Designing a minibinder against a cold-shock protein

The target is a cold-shock protein from Alphaproteobacteria.

Target sequence: MSSKGAVKWFNSQKGYGFIQPDDGGKDVFVHISAVERAGLSGLADGQKIAYELVTERGKTSAANLELL

Starting binder sequence: SQESSSASSREKRALERQLRSNDRQIDRILKIIRAFFKGDDDKDDDRGGGGDIDDLIDRLRDLGKEQVKIKKKLKALQ

Modelled complex:
Amino acid sequence: MSSKGAVKWFNSQKGYGFIQPDDGGKDVFVHISAVERAGLSGLADGQKIAYELVTERGKTSAANLELL
Amino acid sequence: SQESSSASSREKRALERQLRSNDRQIDRILKIIRAFFKGDDDKDDDRGGGGDIDDLIDRLRDLGKEQVKIKKKLKALQ
């Protein structure tokens, strides 16, 4: 089941940012590689976004991004 | 004559130094995290500390919050 949130901020120069979940949980890390996979060049502050939480080797990040 | 502005200039320089140090730490952490996200680094670079990327992400979150604070203070000082 995909999660929903809003982009808290995204730094396109450094290639990372954070998404604030709609459920009020801890900010979720997003790397530019996930943004590029979604066909996007960057994320705007406040952009409503759907994502999946992926946990891999102690790494939790947003993947499968879809602008809402 | 214009010494009253030197305290503000010292604060600006200290904040800018903090910002640069913060920026370097972010770059260092992102370099480590990038390898995990791309997976193109098949060399044995995982000597030791490869277990807890969430700790590095927590540091990025804290550094990002600090960076916002620093930039806000710099804006207030103009």

All structures and binding effects here are computed, not measured.

1. How does predicted affinity change with Asp23Glu/Phe37Asn/Leu60Phe? Prediction: It falls sharply, so the starting design remains the parent sequence. Originally, binder Asp23 pairs with target Lys14, while binder Phe37 and Leu60 cover a largely aromatic patch: target Tyr16, Phe18, Phe29, His31 and Lys59. The variant cannot be placed reliably. Removing one ring and crowding in another may spoil that cover.

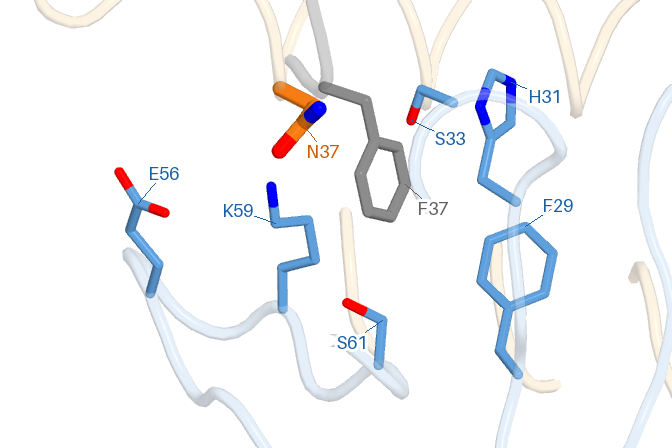
Phe37Asn, overlaid on the earlier pose, with the old side chain gray, the new one orange, and target residues including Phe29, His31 and Lys59 blue. Throughout, dashed lines are the polar contacts of just the one model drawn; only those that persist from model to model count as bonds in the text.

2. Does Lys65Asp make a worse binder than the parent sequence? Prediction: No, it is expected to bind better and is carried forward. Binder Lys65 has no steady partner, whereas aspartate forms a salt bridge with target Lys8 and a hydrogen bond with target Trp9, which binder Val68 now also touches. These gains apparently outweigh the like charge of nearby target Asp27 and some lost contact at binder Leu60 and Arg61.

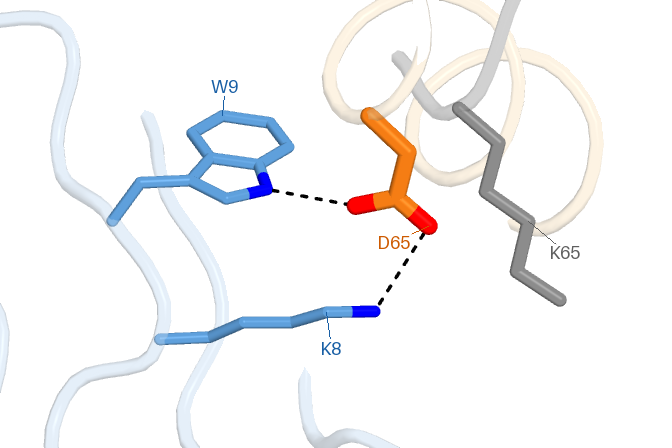
Lys65Asp beside target Lys8 and Trp9.

3. Is the Ile53Val/Asp58Phe/Val68Phe variant a stronger binder? Prediction: No, it is modelled as weaker and is dropped. Binder residue 53 keeps target Lys59 but loses Gly58, and binder residue 58 loses its salt bridge to target Lys26. New contacts, including binder Phe68 against target Asp45, seem not to compensate.

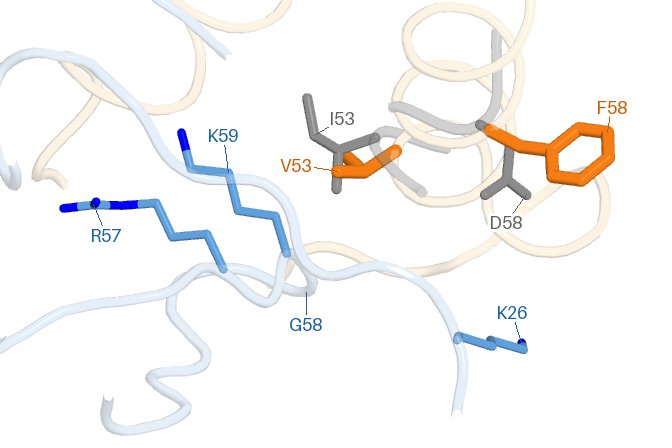
Ile53Val/Asp58Phe with target Lys26, Gly58 and Lys59.

4. What happens to predicted affinity with Asp23Tyr/Asp27Gln/Ile53Thr? Prediction: It falls, and the parent sequence stays. Both binder aspartates form salt bridges with target Lys14, whereas tyrosine only rests against it and glutamine grazes it. Binder residue 53 again loses target Gly58. Lost charge pairing is a plausible cause, though it is not isolated.

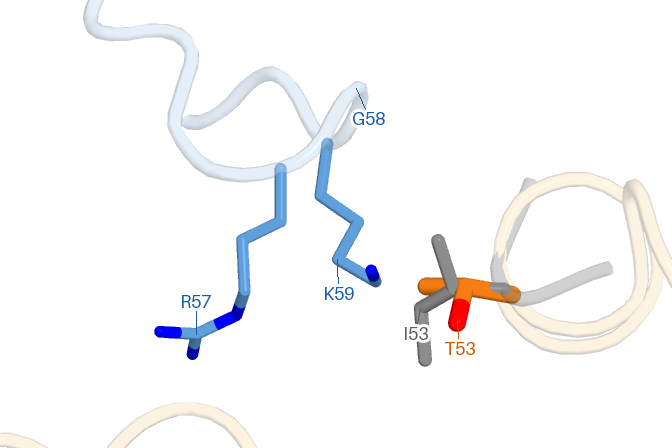
Ile53Thr near target Arg57, Gly58 and Lys59.

5. Is the binder worse after Asp27Tyr/Phe36Trp/Gly64Met? Prediction: Yes, computed binding is far worse, and none is kept. In the parent sequence, Asp27 pairs with target Lys14, Phe36 lies against target Arg57, and Gly64 skims target Trp9 and Tyr16. No dependable complex emerges for the variant, perhaps because it sacrifices a salt bridge and adds bulk where space is tight.

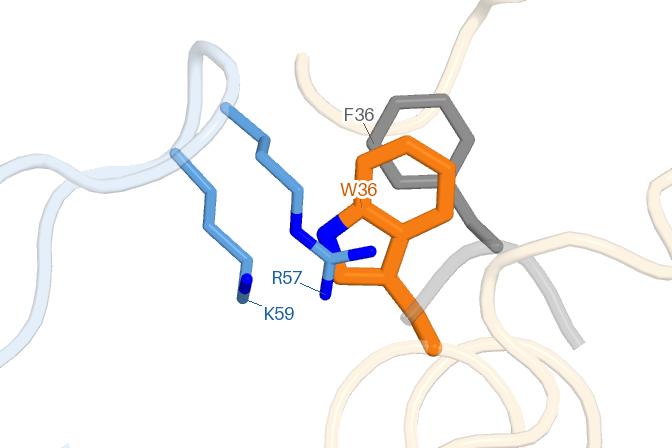
Phe36Trp near target Arg57 and Lys59.

6. Is the Leu60Asp variant a stronger binder? Prediction: No, it is predicted to be far weaker and is discarded. Binder Leu60 nestles against target Tyr16 and Phe29, with a backbone hydrogen bond to the tyrosine. With aspartate, the binder's placement becomes uncertain. Burying a charge among aromatic rings is probably too costly.

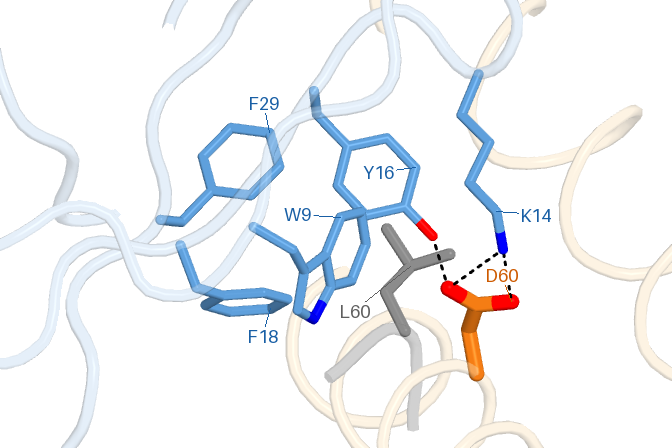
Leu60Asp with target Tyr16, Phe18 and Phe29.

7. How does predicted affinity respond to Ser21Arg/Arg34Asp/Asp54Arg? Prediction: It holds steady, and the parent sequence stays. Binder residue 21 remains unengaged and residue 54 marginal. Binder Asp34 gains a hydrogen bond to target His31, and binder Ile33 meets target Phe29, without evident net benefit.

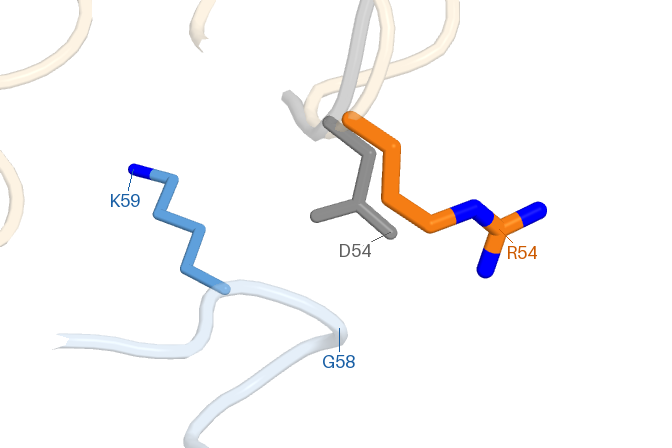
Asp54Arg near target Gly58 and Lys59.

8. Does Asp27Glu/Ile57Leu/Asp65Phe make the binder worse? Prediction: Yes, modelled binding is much worse, so it is dropped. Binder Glu27 preserves the bridge to target Lys14. However, binder residue 57 loses target Phe18 and Lys59, keeping only Phe29, and binder residue 65 gives up its polar bonds to target Lys8 and Trp9. Either loss could matter.

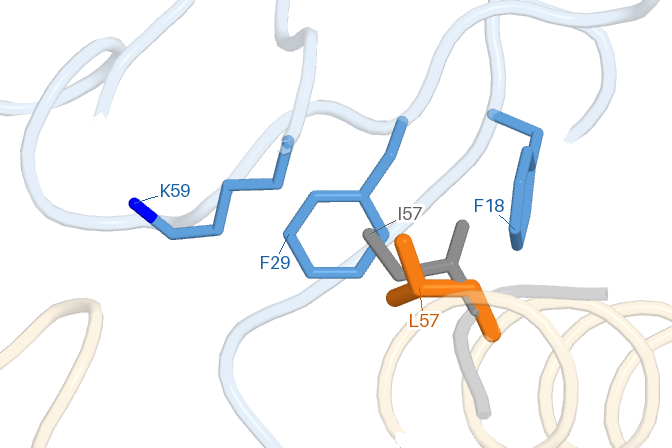
Ile57Leu with target Phe18, Phe29 and Lys59.

9. Is the Ser6Ala/Leu30Met/Gly48Val variant a stronger binder? Prediction: Yes, it is computed to be stronger and becomes the parent sequence. Binder Leu30 touches target Lys14 and Tyr16, while methionine keeps only the tyrosine. Binder residues 6 and 48 have no steady partner before or after. The contacts do not explain this gain.

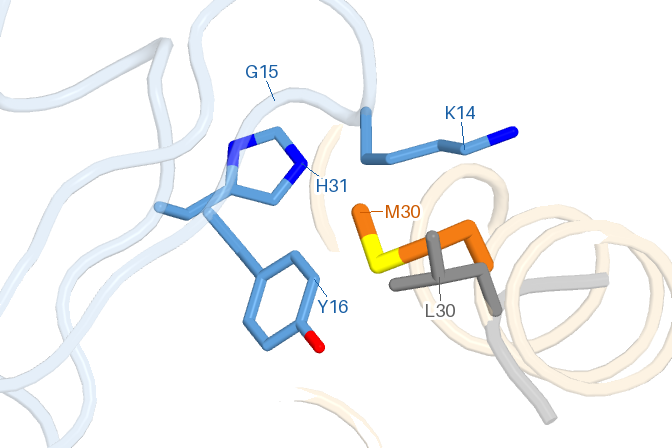
Leu30Met near target Lys14, Tyr16 and His31.

10. What does Lys43Tyr do to predicted affinity? Prediction: It stays about level, and the substitution is not kept. Neither side chain at this binder loop position steadily engages the target, which probably explains the indifference.

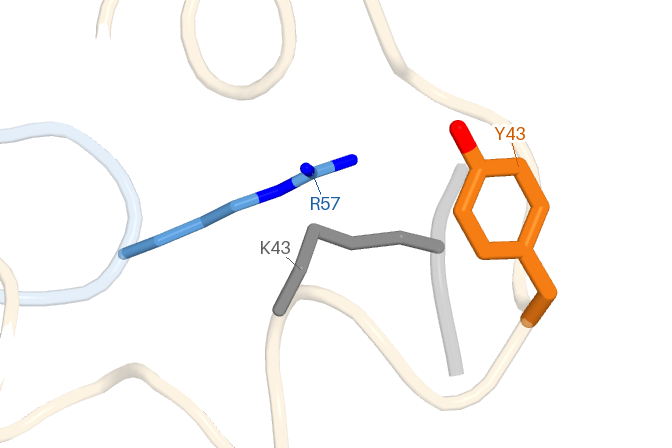
Lys43Tyr with target Arg57.

11. Is the binder worse than the parent sequence after Ile53Met? Prediction: No, it is expected to bind about the same, and isoleucine stays. Both hydrophobic side chains lie against target Lys59, plausibly along its hydrocarbon stem.

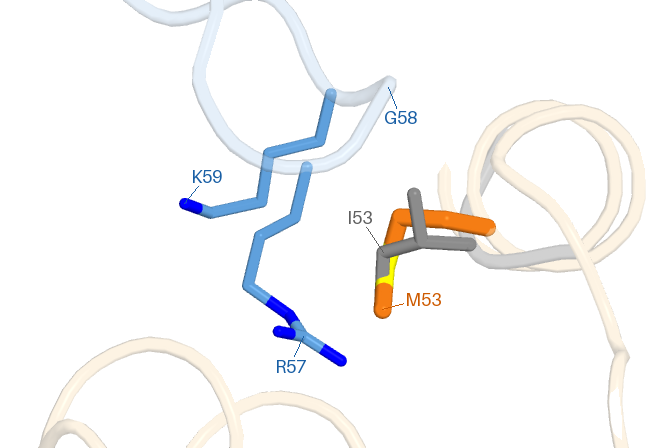
Ile53Met beside target Arg57, Gly58 and Lys59.

12. Does the Asp27Glu/Met30Tyr/Ile57Tyr variant bind more strongly? Prediction: No, it is modelled as far weaker and is discarded. The bridge to target Lys14 survives, but binder residue 30 leaves target Tyr16 to hydrogen-bond with target His31, which binder Phe37 no longer touches. Binder residue 57 again loses target Phe18. The bulky tyrosines may fit the aromatic patch poorly.

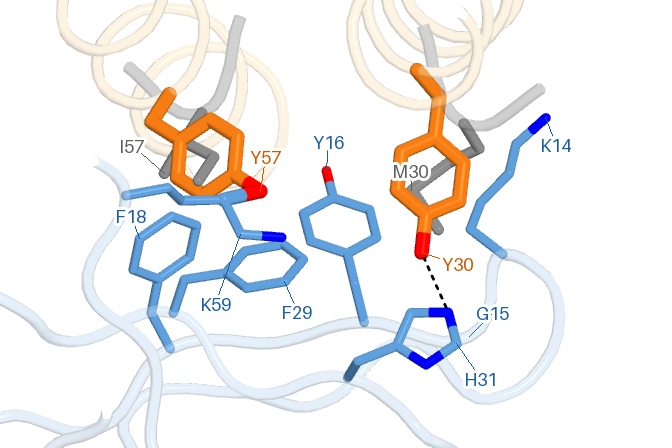
Met30Tyr/Ile57Tyr with target Tyr16, Phe18, Phe29 and His31.

13. How does predicted affinity change with Arg47Tyr? Prediction: It holds steady, and arginine stays. This binder loop position has no lasting target contact with either residue, so its charge seems unimportant.

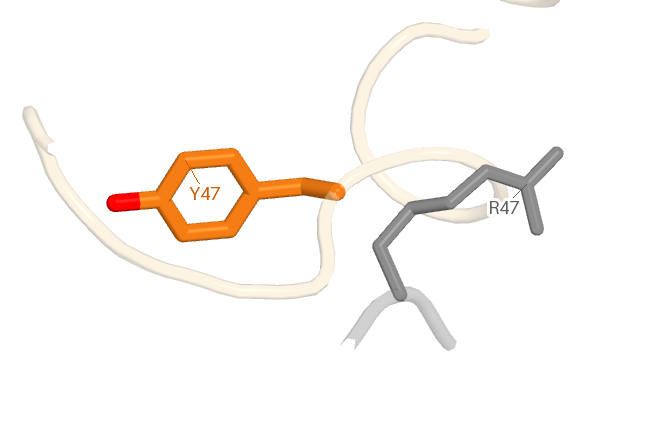
Arg47Tyr, with the old binder overlaid on the new pose and no target residue close enough to draw.

14. Is the binder worse after Ile26Met? Prediction: Yes, computed binding is worse, so isoleucine stays. Methionine retains target Lys14 and Tyr16 and adds Trp9, but other contacts shift. Binder Phe37 and Ile57 lose target Phe29, the former also loses target His31, and binder Arg61 approaches the like charge of target Lys8. The rearrangement apparently costs more than the new contacts provide.

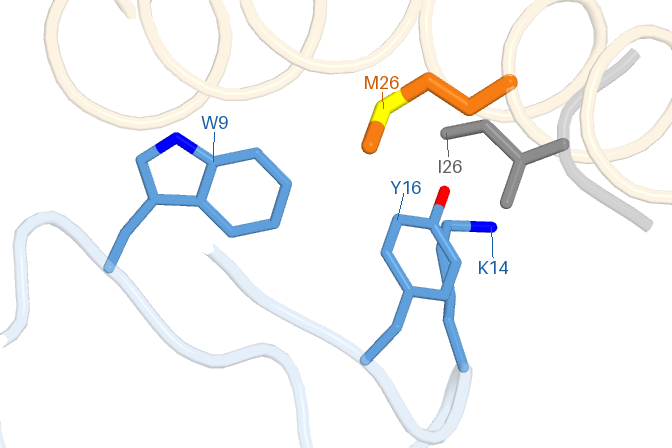
Ile26Met beside target Trp9, Lys14 and Tyr16.

15. Is the Phe37Ser/Asp42Glu/Leu60Trp variant a stronger binder? Prediction: No, it is expected to be much weaker and is dropped. No trustworthy bound arrangement is found. In the parent sequence, Asp42 is unengaged, Phe37 covers target Phe29, His31 and Lys59, and Leu60 meets target Tyr16. As in step 1, losing a ring while enlarging the leucine may disrupt packing.

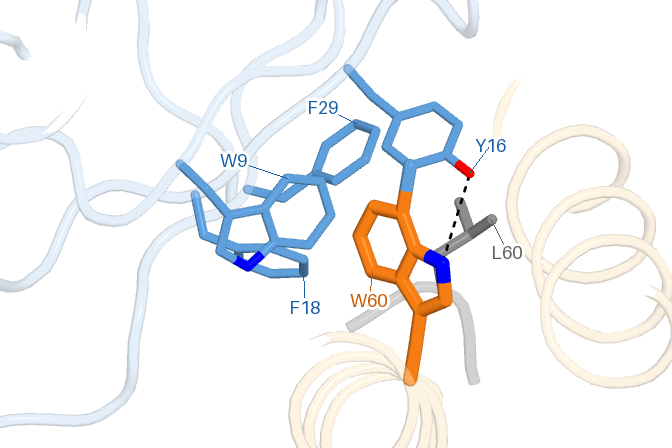
Leu60Trp with target Trp9, Tyr16, Phe18 and Phe29.

16. What happens to predicted affinity with Phe36Gln/Asp41Tyr/Asp65Trp? Prediction: It falls steeply, and the parent sequence stays. Binder residue 36 remains marginal and residue 41 unengaged. Binder Trp65 rests against target Lys8 and Trp9 but lacks aspartate's salt bridge and hydrogen bond, the likeliest cause given step 2.

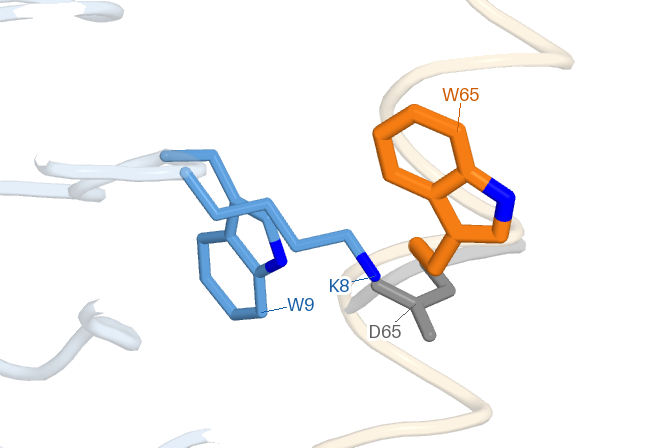
Asp65Trp beside target Lys8 and Trp9.

17. Does Arg34Phe/Phe36Glu/Gly50Pro make the binder worse? Prediction: No, modelled binding is better, and all three are kept. Binder residue 34, previously unengaged, takes over target Phe29, His31 and Lys59 from binder Phe37, and binder Ile33 also reaches that lysine. Binder residue 36 loses its faint contact with target Arg57, while binder Pro50 brushes target Gly58. A ring may sit more steadily on a helix than on a loop, though no substitution is isolated.

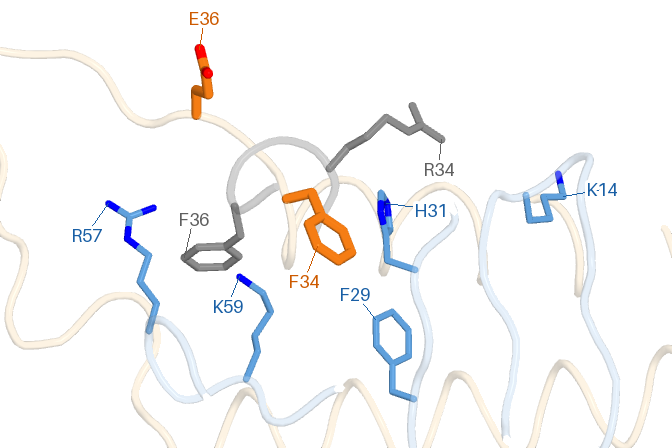
Arg34Phe/Phe36Glu with target Phe29, His31, Arg57 and Lys59.

The best design, predicted to bind far better than the start, carries Ser6Ala/Leu30Met/Arg34Phe/Phe36Glu/Gly48Val/Gly50Pro/Lys65Asp.

Final binder sequence: SQESSAASSREKRALERQLRSNDRQIDRIMKIIFAEFKGDDDKDDDRVGPGDIDDLIDRLRDLGDEQVKIKKKLKALQ

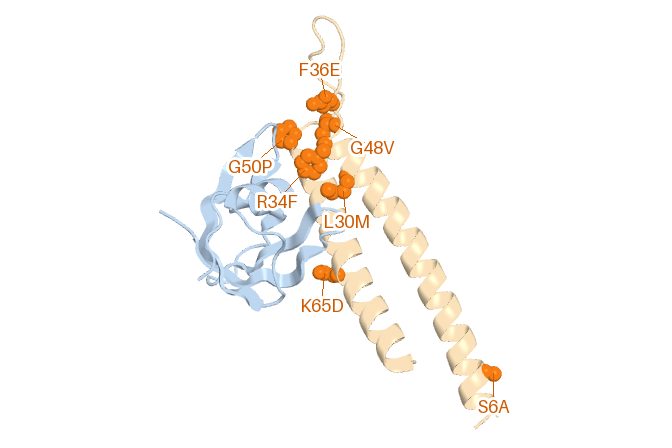
The final complex, with the target pale blue, the binder pale orange, and side chains that differ from the start as orange spheres.

The predictions favor hydrophobic cover for the target's aromatic face. Binder Ile26, Met30 and Leu60 meet target Tyr16, binder Ile57 spans target Phe18 and Phe29, and binder Val68 meets target Trp9. A phenylalanine, best placed at binder position 34 in these designs, covers target Phe29, His31 and Lys59. Isoleucine or methionine suits binder position 53.

Around this core, the predictions favor acidic side chains facing lysines: binder Asp23 and Asp27 for target Lys14, binder Asp58 for target Lys26, and, most clearly, binder Asp65 for target Lys8 and neighboring Trp9.

They disfavor aspartate at binder position 60 and methionine at 26. On the weaker evidence of combined substitutions, they also disfavor aromatic rings at binder positions 30, 57, 60 and 65, removing the paired acids, or losing Phe37 without a replacement ring. Tyrosines at binder loop positions 43 and 47 offer no predicted gain.